Self-Study Questions on a Nanobody Against a PemK/MazF Family Toxin

The target is a type II toxin-antitoxin system PemK/MazF family toxin from Thermodesulfobacteriota, possibly one domain of it.

Target sequence: MYSRGAVFFDDNFRYLNTPGETGEKILILINTPKSDDHLILVKTTSQQHSKPQLPGCIDSHHKIFYMPVGSDILSKNTWIQLDDHFLFQQQHAAKVFKHLGNLKPKTIKNIVDCFLLHNEDDLSPIIKNMILPPVSQGIQALAAKFNNKR

Starting nanobody, numbered sequentially from its first residue: QVQLQESGGGLVQPGGSLRLSCAASGFTVSRYVVGWFRQAPGKEREFVAASDWRRGSTNYADSVKGRFTISTDNAKNTVYLQMNSLNSGDTAVYYCAAVEGGAPYGALEASALYWGQGTQVTVSS

Predicted starting complex, target first:
Amino acid sequence: MYSRGAVFFDDNFRYLNTPGETGEKILILINTPKSDDHLILVKTTSQQHSKPQLPGCIDSHHKIFYMPVGSDILSKNTWIQLDDHFLFQQQHAAKVFKHLGNLKPKTIKNIVDCFLLHNEDDLSPIIKNMILPPVSQGIQALAAKFNNKR
Amino acid sequence: QVQLQESGGGLVQPGGSLRLSCAASGFTVSRYVVGWFRQAPGKEREFVAASDWRRGSTNYADSVKGRFTISTDNAKNTVYLQMNSLNSGDTAVYYCAAVEGGAPYGALEASALYWGQGTQVTVSS
């Protein structure tokens, strides 16, 4: 079962139509998919020329979230590249990705908030609905509570 | 509502040319990875070409390199596939597909959210 904050490894990740990025990538799941939904992933790098002074969401056009070593489960300083996202069908991901673990709930919440801060106006409603927690989840739970109070 | 509609298929003689169109509505093609696939009878669907306008890159299947060109007309929100030097191996139903966001190489078909219904290309003497 896939959940937001899952960390995956792909040993043969490539950009379509780009000769540059081939090889190993760590990917972070930013949605909790329903059975038919795609996985929505962001990529990371541990190779960066400059180090931000503070961890977290970088307020710049580069759309970066900085996760220093020791702040979560990854063993290297990690830059989460929020300028792009990638969609995979769940059955394809099951064949290709190795699950490494899950980020702490606060970490993934901060990453998703940062992603939306930078990208929400550019996302289709379909993608937004897959990333945002369902607004109706709280409403459905509340409705169930009222129905059970008899 | 997102829709993709292919057109421009038909019957053509070997060595001839066709231009396929993929008209999009409900999204802007320059913000998506848009690609072409084809399926011949009795065969698996195969990748033909894709353009990633955000990253300024294109890719072609080896079997069509140098003969096919993908392009776009942003004013018409339409992606084109110019097919030259056609041969019998190009006979297929051609589909366009679109991915919001990036699409890893080799996974475009699995990443696509939107598909057209296809247009038939037949290369016959």
């Amino acid at each position: 079962m896939y959940s937001r904050g899952a960390v995956f490894f792909d040993d043969n990740f490539r950009y379509l139509n780009t000769p540059g990025e081939t090889g190993e990538k760590i990917l972070i799941l930013i949605n909790t998919p329903k059975s038919d939904d795609h996985l929505i992933l962001v990529k990371t790098t541990s190779q960066q020329h400059s180090k931000p002074q503070l961890p977290g969401c970088i307020d710049s056009h580069h759309k970066i979230f900085y996760m220093p070593v020791g702040s979560d489960i990854l063993s290297k300083n990690t830059w989460i590249q929020l300028d792009d996202h990638f969609l995979f069908q769940q059955q394809h991901a099951a064949k290709v990705f190795k699950h490494l673990g899950n980020l702490k709930p606060k970490t993934i919440k901060n990453i998703v908030d940062c992603f939306l801060l930078h990208n929400e106006d550019d996302l289709s409603p379909i993608i937004k609905n897959m990333i945002l927690p369902p607004v109706s989840q709280g409403i459905q739970a509340l409705a169930a509570k009222f129905n059970n109070k008899r | 509502q997102v829709q993709l509609q292919e057109s421009g298929g038909g019957l053509v003689q070997p060595g001839g040319s066709l231009r396929l169109s993929c008209a999009a509505s409900g999204f802007t093609v320059s913000r998506y990875v848009v690609g072409w696939f084809r399926q011949a009878p009795g065969k698996e669907r195969e990748f033909v070409a894709a353009s990633d306008w955000r990253r300024g890159s294109t890719n072609y299947a080896d079997s069509v390199k140098g003969r096919f060109t993908i392009s776009t007309d942003n004013a018409k929100n339409t992606v084109y596939l110019q097919m030259n030097s056609l041969n019998s191996g190009d006979t297929a139903v051609y589909y366009c597909a679109a991915v919001e966001g990036g699409a890893p190489y080799g996974a475009l078909e699995a990443s696509a959210l939107y598909w057209g219904q296809g247009t038939q290309v037949t290369v016959s003497s």

Every structure and every outcome below is computed, not measured: the verdicts on binding are predictions, read from a model's own scoring of the interface.

Q: The first mutant carries two substitutions in the binder's CDR3, G101→L and A112→V. In the starting design, which is the first incumbent, G101 lightly touches the target's D84 and H85, and A112 lightly touches the target's H38. How does the mutant compare?

A: It is predicted to impair binding by a large margin, so the starting design stays the incumbent. The model no longer places the binder with confidence, so no new contacts can be read. Both substitutions add greasy bulk where there was little or none, which may be more than these spots can hold, but the pair doesn't show which one matters.

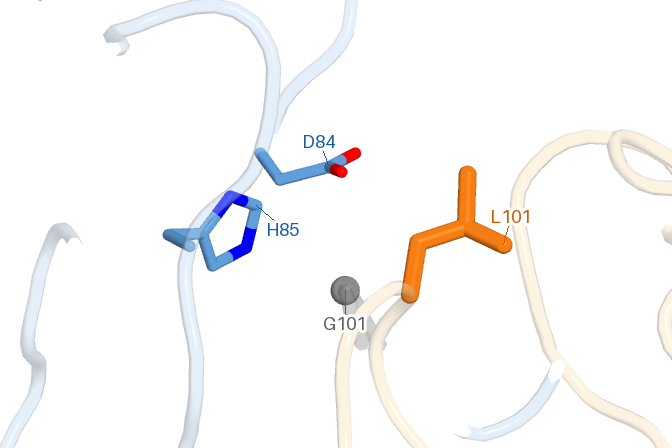
G101→L in close-up, with the old side chain in gray, the new one in orange and the target's D84 and H85 in blue. In every panel, a dashed line is a polar contact in that particular model; the text goes by what most predictions agree on, which may be fewer bonds.

Q: Next comes a single CDR3 substitution, P104→T. The binder's P104 packs against three aromatic residues of the target, F13, F86 and F88. What does threonine do there?

A: P104→T is predicted to improve binding, and the mutant becomes the incumbent. T104 packs on the target's F13, R14 and F86, so R14 is gained and F88 drops off, while the neighboring Y105 loses its packing on L16. That is a trade rather than a clear gain in contacts. One possible reason is that threonine, part polar and part greasy, suits a patch that mixes aromatic rings with a charged arginine.

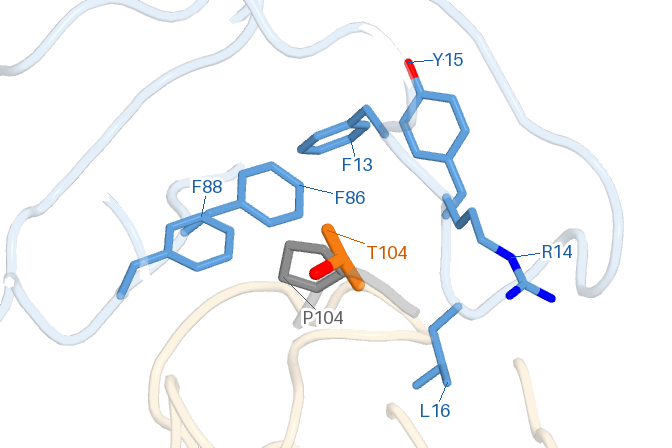
P104→T in close-up, with the target's F13, R14, Y15, L16, F86 and F88.

Q: In CDR2, the substitution D52→E lengthens an acidic side chain. D52 makes only light contact with the target's L16. Does the extra length change anything?

A: Hardly: predicted binding is about the same, and the incumbent stays, with D52. E52 touches L16 as lightly as before, although Y105 regains its packing on that leucine. The charge is unchanged, which probably explains why so little happens.

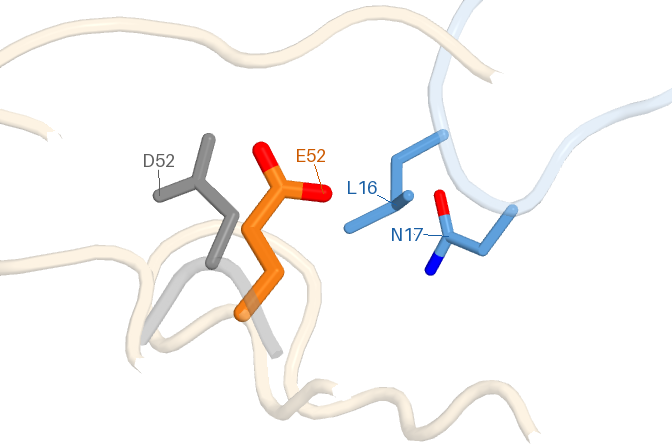
D52→E in close-up, with the target's L16 and N17.

Q: This mutant joins S57→T in CDR2 to G101→S in CDR3. S57 packs on the target's N17, and G101 lightly touches D84 and H85. Both replacements are small and polar. What is the result?

A: The mutant is predicted to impair binding severely, and neither substitution is kept. Once more there is no trustworthy placement, hence no new contacts to describe. Even a modest side chain at 101 may be unwelcome, but S57→T changed at the same time, so the blame can't be assigned.

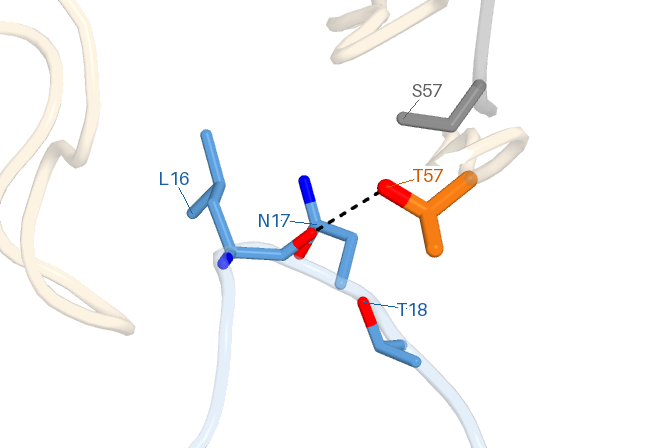
S57→T in close-up, with the target's L16, N17 and T18.

Q: Now G102→A, alone, in CDR3. Through its backbone, G102 hydrogen-bonds to the target's D84 and to the backbone of H85. What does one added methyl group do?

A: It is predicted to improve binding, and A102 is carried forward. The backbone pairing with H85 survives, the hydrogen bond to D84 is no longer seen, and the new side chain packs on D84 and F86. Elsewhere, the binder's R54 gains a hydrogen bond to the backbone of the target's D83. The likely benefit is a little greasy contact with F86, gained without losing the pairing to H85.

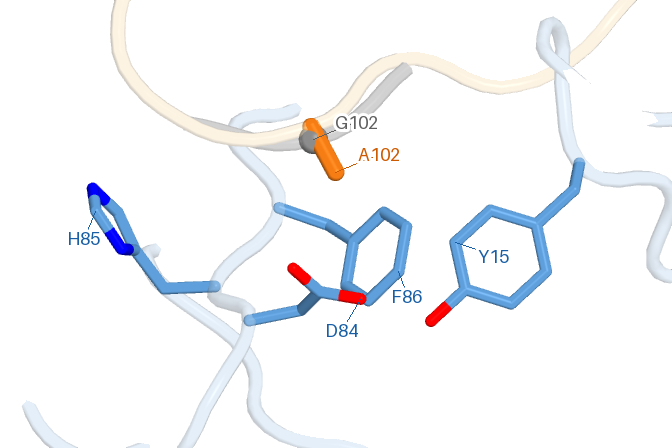
G102→A in close-up, with the target's Y15, D84, H85 and F86.

Q: Two CDR1 substitutions arrive together, R31→K and V33→I. R31 is busy: it forms a salt bridge with the target's D122, packs on it and hydrogen-bonds to its backbone. V33 only grazes L16. How does the mutant fare?

A: It is predicted to improve binding, so K31 and I33 both join the incumbent. Yet K31 has no lasting contact with the target, I33 still only grazes L16, and R54 loses its bond to D83. The contacts don't explain the gain, and the pair doesn't reveal its source. What can be said is that the salt bridge to D122 looks dispensable in this setting.

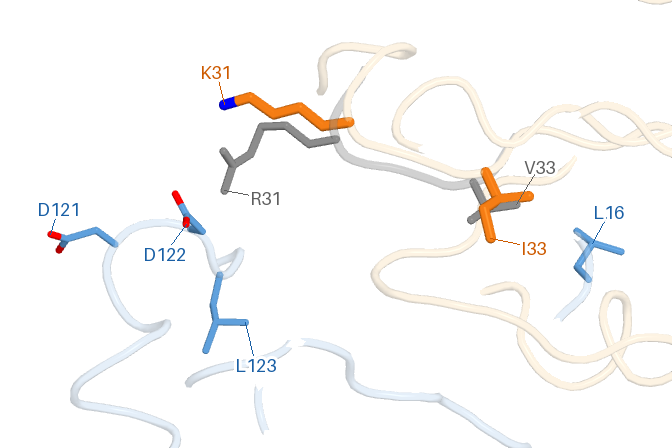
R31→K and V33→I in close-up, with the target's L16, D121, D122 and L123.

Q: Four substitutions come at once: W53→Q in CDR2, and V99→T, A107→G and L108→F in CDR3. W53 and V99 have no steady contact with the target, A107 packs on F88 and H92, and L108 lightly touches L16. What is the combined effect?

A: Together they are predicted to improve binding, and all four are carried forward. T99 now lightly touches L87, G107 keeps only a slight contact with F88 and H92, and Q53 and F108 touch nothing steadily. Direct contacts shrink if anything, so they don't account for the result, and no single substitution can be credited.

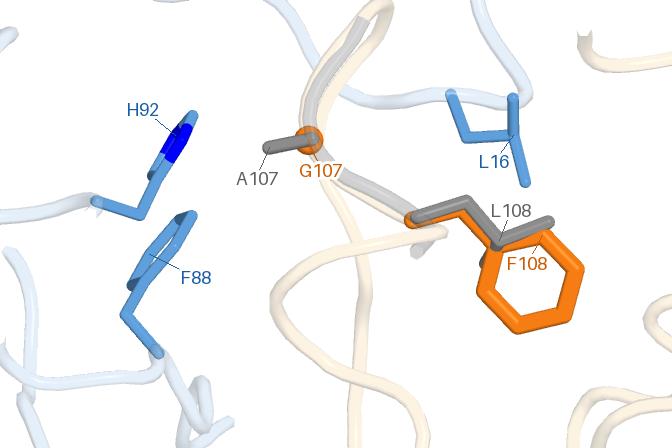
A107→G and L108→F in close-up, with the target's L16, F88 and H92.

Q: Y32→L, in CDR1, swaps a polar aromatic ring for a smaller greasy chain. Y32 lightly touches the target's S124. Does losing the ring matter?

A: Predicted binding is essentially unchanged, and the incumbent keeps Y32. L32 makes no steady contact. The binder's F27 begins to pack on S124 while E100 stops doing so. A residue that contributed so little contact probably had little to lose.

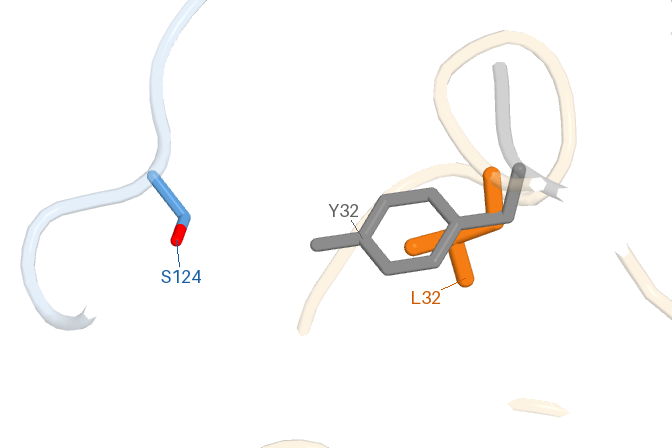
Y32→L in close-up, with the target's S124.

Q: Two neighbors in CDR3 both become valine: A110→V and S111→V. A110 packs on the target's H92 and, through its backbone, hydrogen-bonds to H38 and to the backbone of Q89. The side chain of S111 hydrogen-bonds to the backbone of L87. What follows?

A: The mutant is predicted to impair binding heavily, and the incumbent stands. The pose is too uncertain to yield contacts. Valine has no hydroxyl, so it can't replace the hydrogen bond made by S111, which is a plausible part of the loss. The added bulk at 110 may matter too.

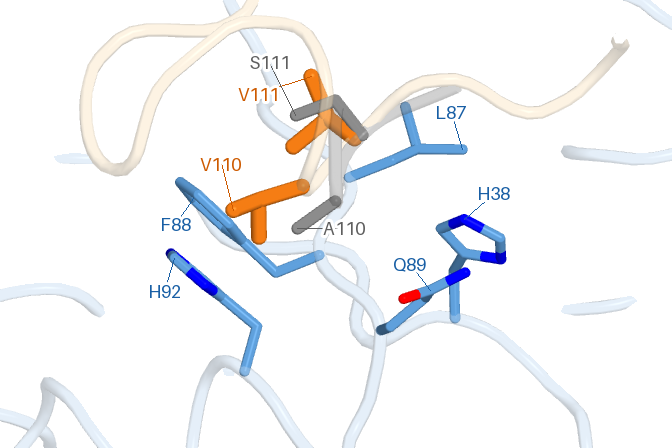
A110→V and S111→V laid onto the earlier design's pose, with the target's H38, L87, F88, Q89 and H92.

Q: A wider change combines R55→Q and N59→W in CDR2 with A103→F and A110→L in CDR3. R55 packs on the target's N17 and forms a salt bridge with D84. N59 packs on L16 and hydrogen-bonds to its backbone. A103 packs on L16 and pairs with it backbone to backbone. A110 holds H38, Q89 and H92 as before. What is the outcome?

A: This mutant is predicted to impair binding by a wide margin, and none of the four is kept. No confident arrangement emerges. Glutamine is uncharged and can't form a salt bridge with D84, and the other three replacements are much bulkier than what they replace. Any of these could contribute.

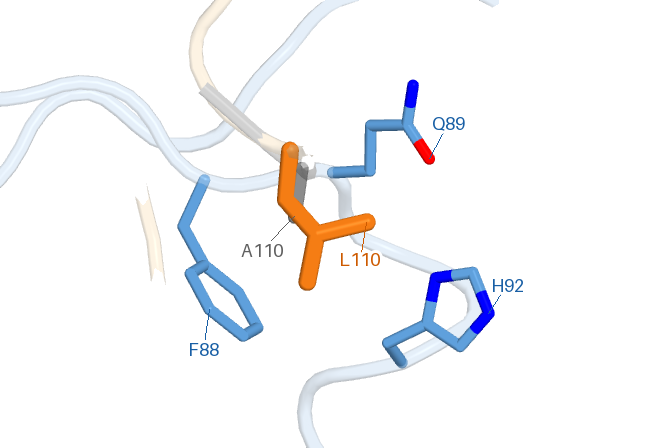
A110→L in close-up, with the target's F88, Q89 and H92.

Q: Another four: Y32→N in CDR1, R54→K in CDR2, and A103→P and L113→N in CDR3. Y32 lightly touches the target's S124, and R54 lightly touches D83 and D84. A103 packs on and backbone-pairs with L16, while L113 packs on H38 and L87. How does this one do?

A: Predicted binding is far worse, and the incumbent is unchanged. P103 still packs on L16 but loses the backbone pairing, and N113 keeps L87 but not H38. N32 and K54 have no steady contact. E100 gives up its packing on S124 and its bond to that residue's backbone, gaining a backbone bond to H85, and D52 gains a hydrogen bond to N17. The lost pairing at L16 is a reasonable suspect, though not an isolated one.

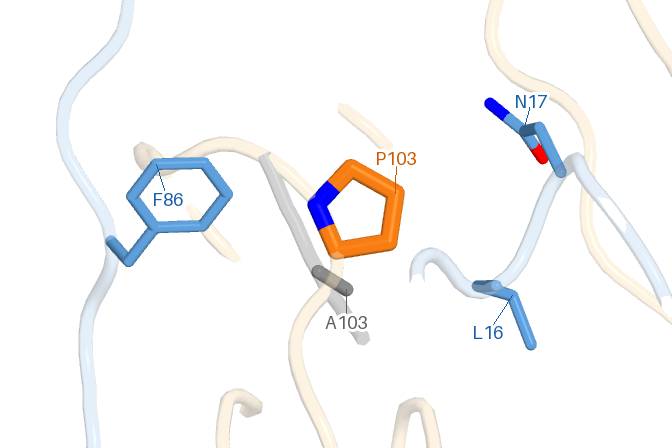
A103→P in close-up, with the target's L16, N17 and F86.

Q: Two large aromatic residues enter CDR3 through G101→Y and T104→W. G101 lightly touches the target's H85, and T104 packs on F13, R14, F86 and F88. Does more aromatic surface help beside those phenylalanines?

A: No; the mutant is predicted to impair binding greatly, and both positions stay as they were. The model gives no dependable pose. Size is the likeliest problem, since both newcomers are far larger than the residues they replace, but the two can't be separated.

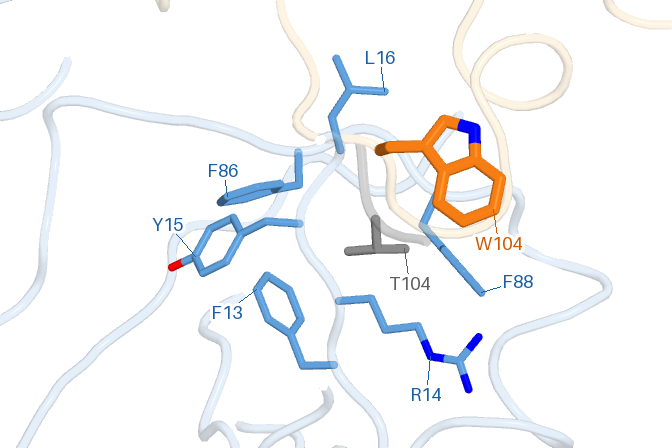
T104→W in close-up, with the target's F13, R14, Y15, L16, F86 and F88.

Q: R54→I in CDR2 is paired with G101→T in CDR3. R54 lightly touches the target's D83 and D84, and G101 lightly touches H85. What happens?

A: It is predicted to impair binding strongly, so the incumbent remains. T101 does pack on H85 and L87, F108 packs on L16 and S111 packs on L87. Against that, I54 touches nothing steadily, A112 loses its backbone hydrogen bond to H38, and L113 no longer packs on H38. More packing is evidently not enough. Isoleucine also removes a positive charge near two aspartates, which may count against it.

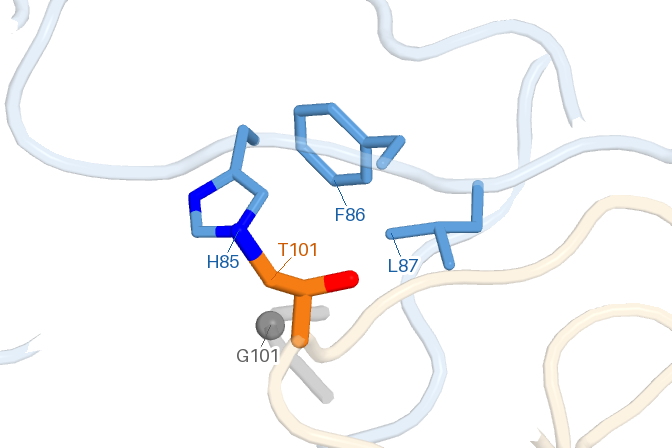
G101→T in close-up, with the target's H85, F86 and L87.

Q: D52→Q in CDR2 removes a negative charge, and T99→N in CDR3 exchanges one polar residue for another. D52 lightly touches the target's N17, and T99 lightly touches L87. What is the effect of the two together?

A: Together they are predicted to impair binding by a large amount, and neither is adopted. Q52 lightly touches L16 and N17, and N99 still grazes L87. Y105 now packs on P19, and S111 gains a backbone bond to H38, but A110 and A112 both lose theirs. Those losses may reflect a shifted CDR3, though the contacts don't say which substitution is responsible.

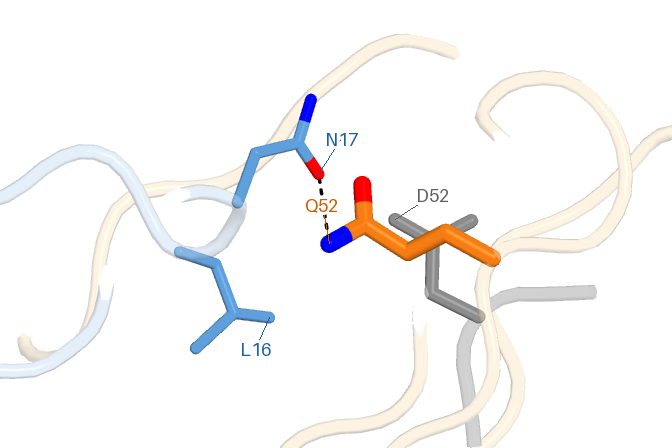
D52→Q in close-up, with the target's L16 and N17.

Q: R55→K in CDR2 keeps a positive charge, and A103→T in CDR3 adds a little polar bulk. R55 packs on the target's N17 and forms a salt bridge with D84. A103 packs on L16 and pairs with its backbone. How does the mutant compare?

A: It is predicted to improve binding, and K55 and T103 enter the incumbent. Both residues keep every contact their predecessors had. Around them, I33 now packs on L16 and R54 forms a salt bridge with D84, while E100 loses its packing on S124 and A102 its packing on D84. Lysine's charge still suits the aspartate, but the gain belongs to the pair.

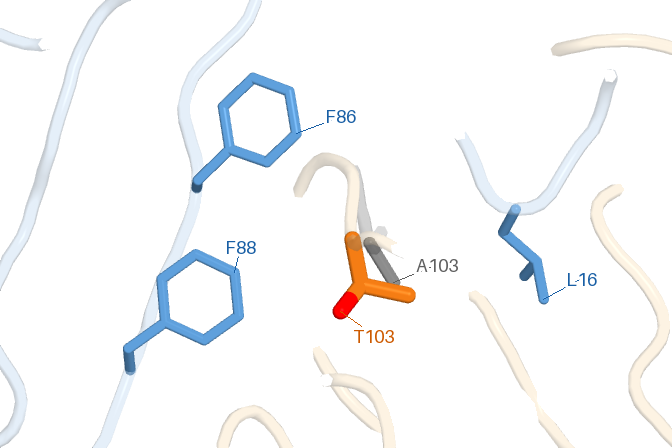
A103→T in close-up, with the target's L16, F86 and F88.

Q: A102→G and T104→P, both in CDR3, restore two residues of the starting design. A102 packs on the target's F86 and pairs with the backbone of H85. T104 packs on F13, R14 and F88. What does going back do?

A: The mutant is predicted to impair binding by a large margin, so A102 and T104 stay. G102 only grazes H85 and L87, without the backbone pairing, and P104 has just light contacts with Y15, L16, F86 and L87. I33 loses L16, and both K55 and S57 lose N17. This agrees with the earlier single substitutions, each of which was predicted to help alone.

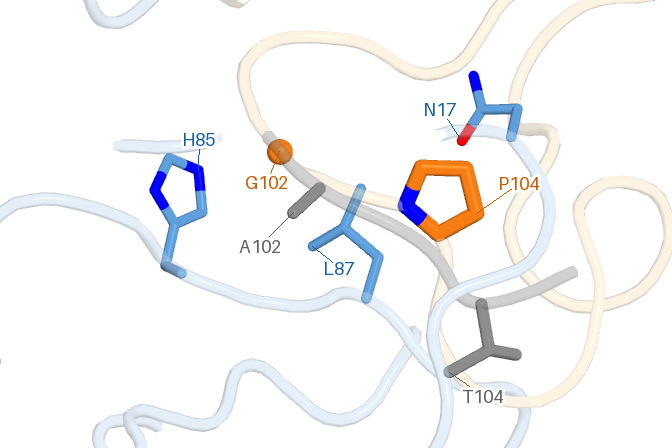
T104→P and A102→G, with the old binder laid onto the new pose and the target's N17, H85 and L87.

Q: Finally, T99→N is tried alone. T99, in CDR3, makes only light contact with the target's L87. Is the substitution neutral by itself?

A: It is not: it is predicted to impair binding heavily, with no reliable pose, and T99 is retained. Such a slight contact doesn't explain so large an effect. Still, the result shows that asparagine here is enough to do harm, so the earlier failure alongside D52→Q says little about position 52.

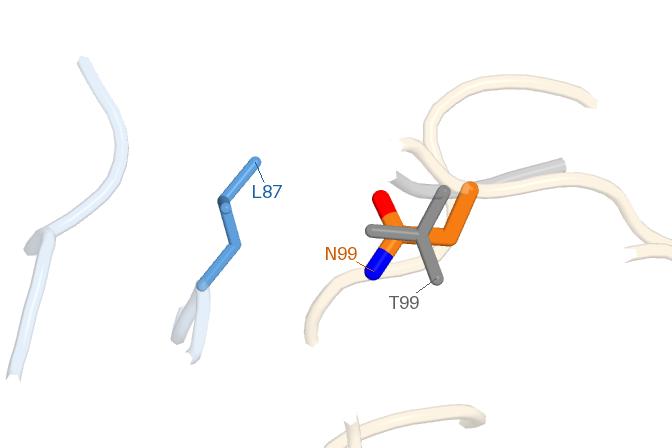
T99→N in close-up, with the target's L87.

The last incumbent is therefore the overall best, and its predicted binding is far better than the starting design's. It carries R31→K, V33→I, W53→Q, R55→K, V99→T, G102→A, A103→T, P104→T, A107→G and L108→F.

Final design: QVQLQESGGGLVQPGGSLRLSCAASGFTVSKYIVGWFRQAPGKEREFVAASDQRKGSTNYADSVKGRFTISTDNAKNTVYLQMNSLNSGDTAVYYCAATEGATTYGGFEASALYWGQGTQVTVSS

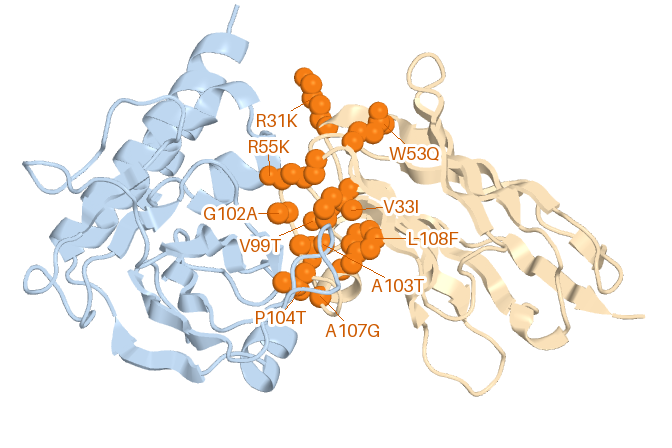
The whole final complex, with the target in pale blue, the binder in pale orange and the side chains that differ from the start as orange spheres.

What does this target want from a binder? The predictions favor a CDR3 that lies along the target's 84 to 89 stretch and reaches L16 and H38. Small residues serve best at its center: alanine at 102, beside F86 and H85, and threonine at 104, among F13, R14 and F88, are the two best-supported choices. Threonine at 103 keeps the backbone pairing with L16, though its benefit was only seen together with K55. Glycine is the safe choice at 101, since leucine, serine, tyrosine and threonine all appeared in failed mutants, though never alone.

In CDR2, a positive charge at 55 suits D84, and both arginine and lysine provide it. N59 holds L16, and S57 packs on N17; their replacements failed only in company, so their importance is likely rather than shown. The same caution covers A110 and S111, which hold H38, Q89, H92 and L87, and L113, which packs on H38 and L87.

The predictions advise against asparagine at 99, large aromatics in the middle of CDR3, and judging a substitution by its contacts alone. The salt bridge to D122 disappeared from a mutant that was predicted to improve, while a barely touching threonine at 99 proved hard to replace.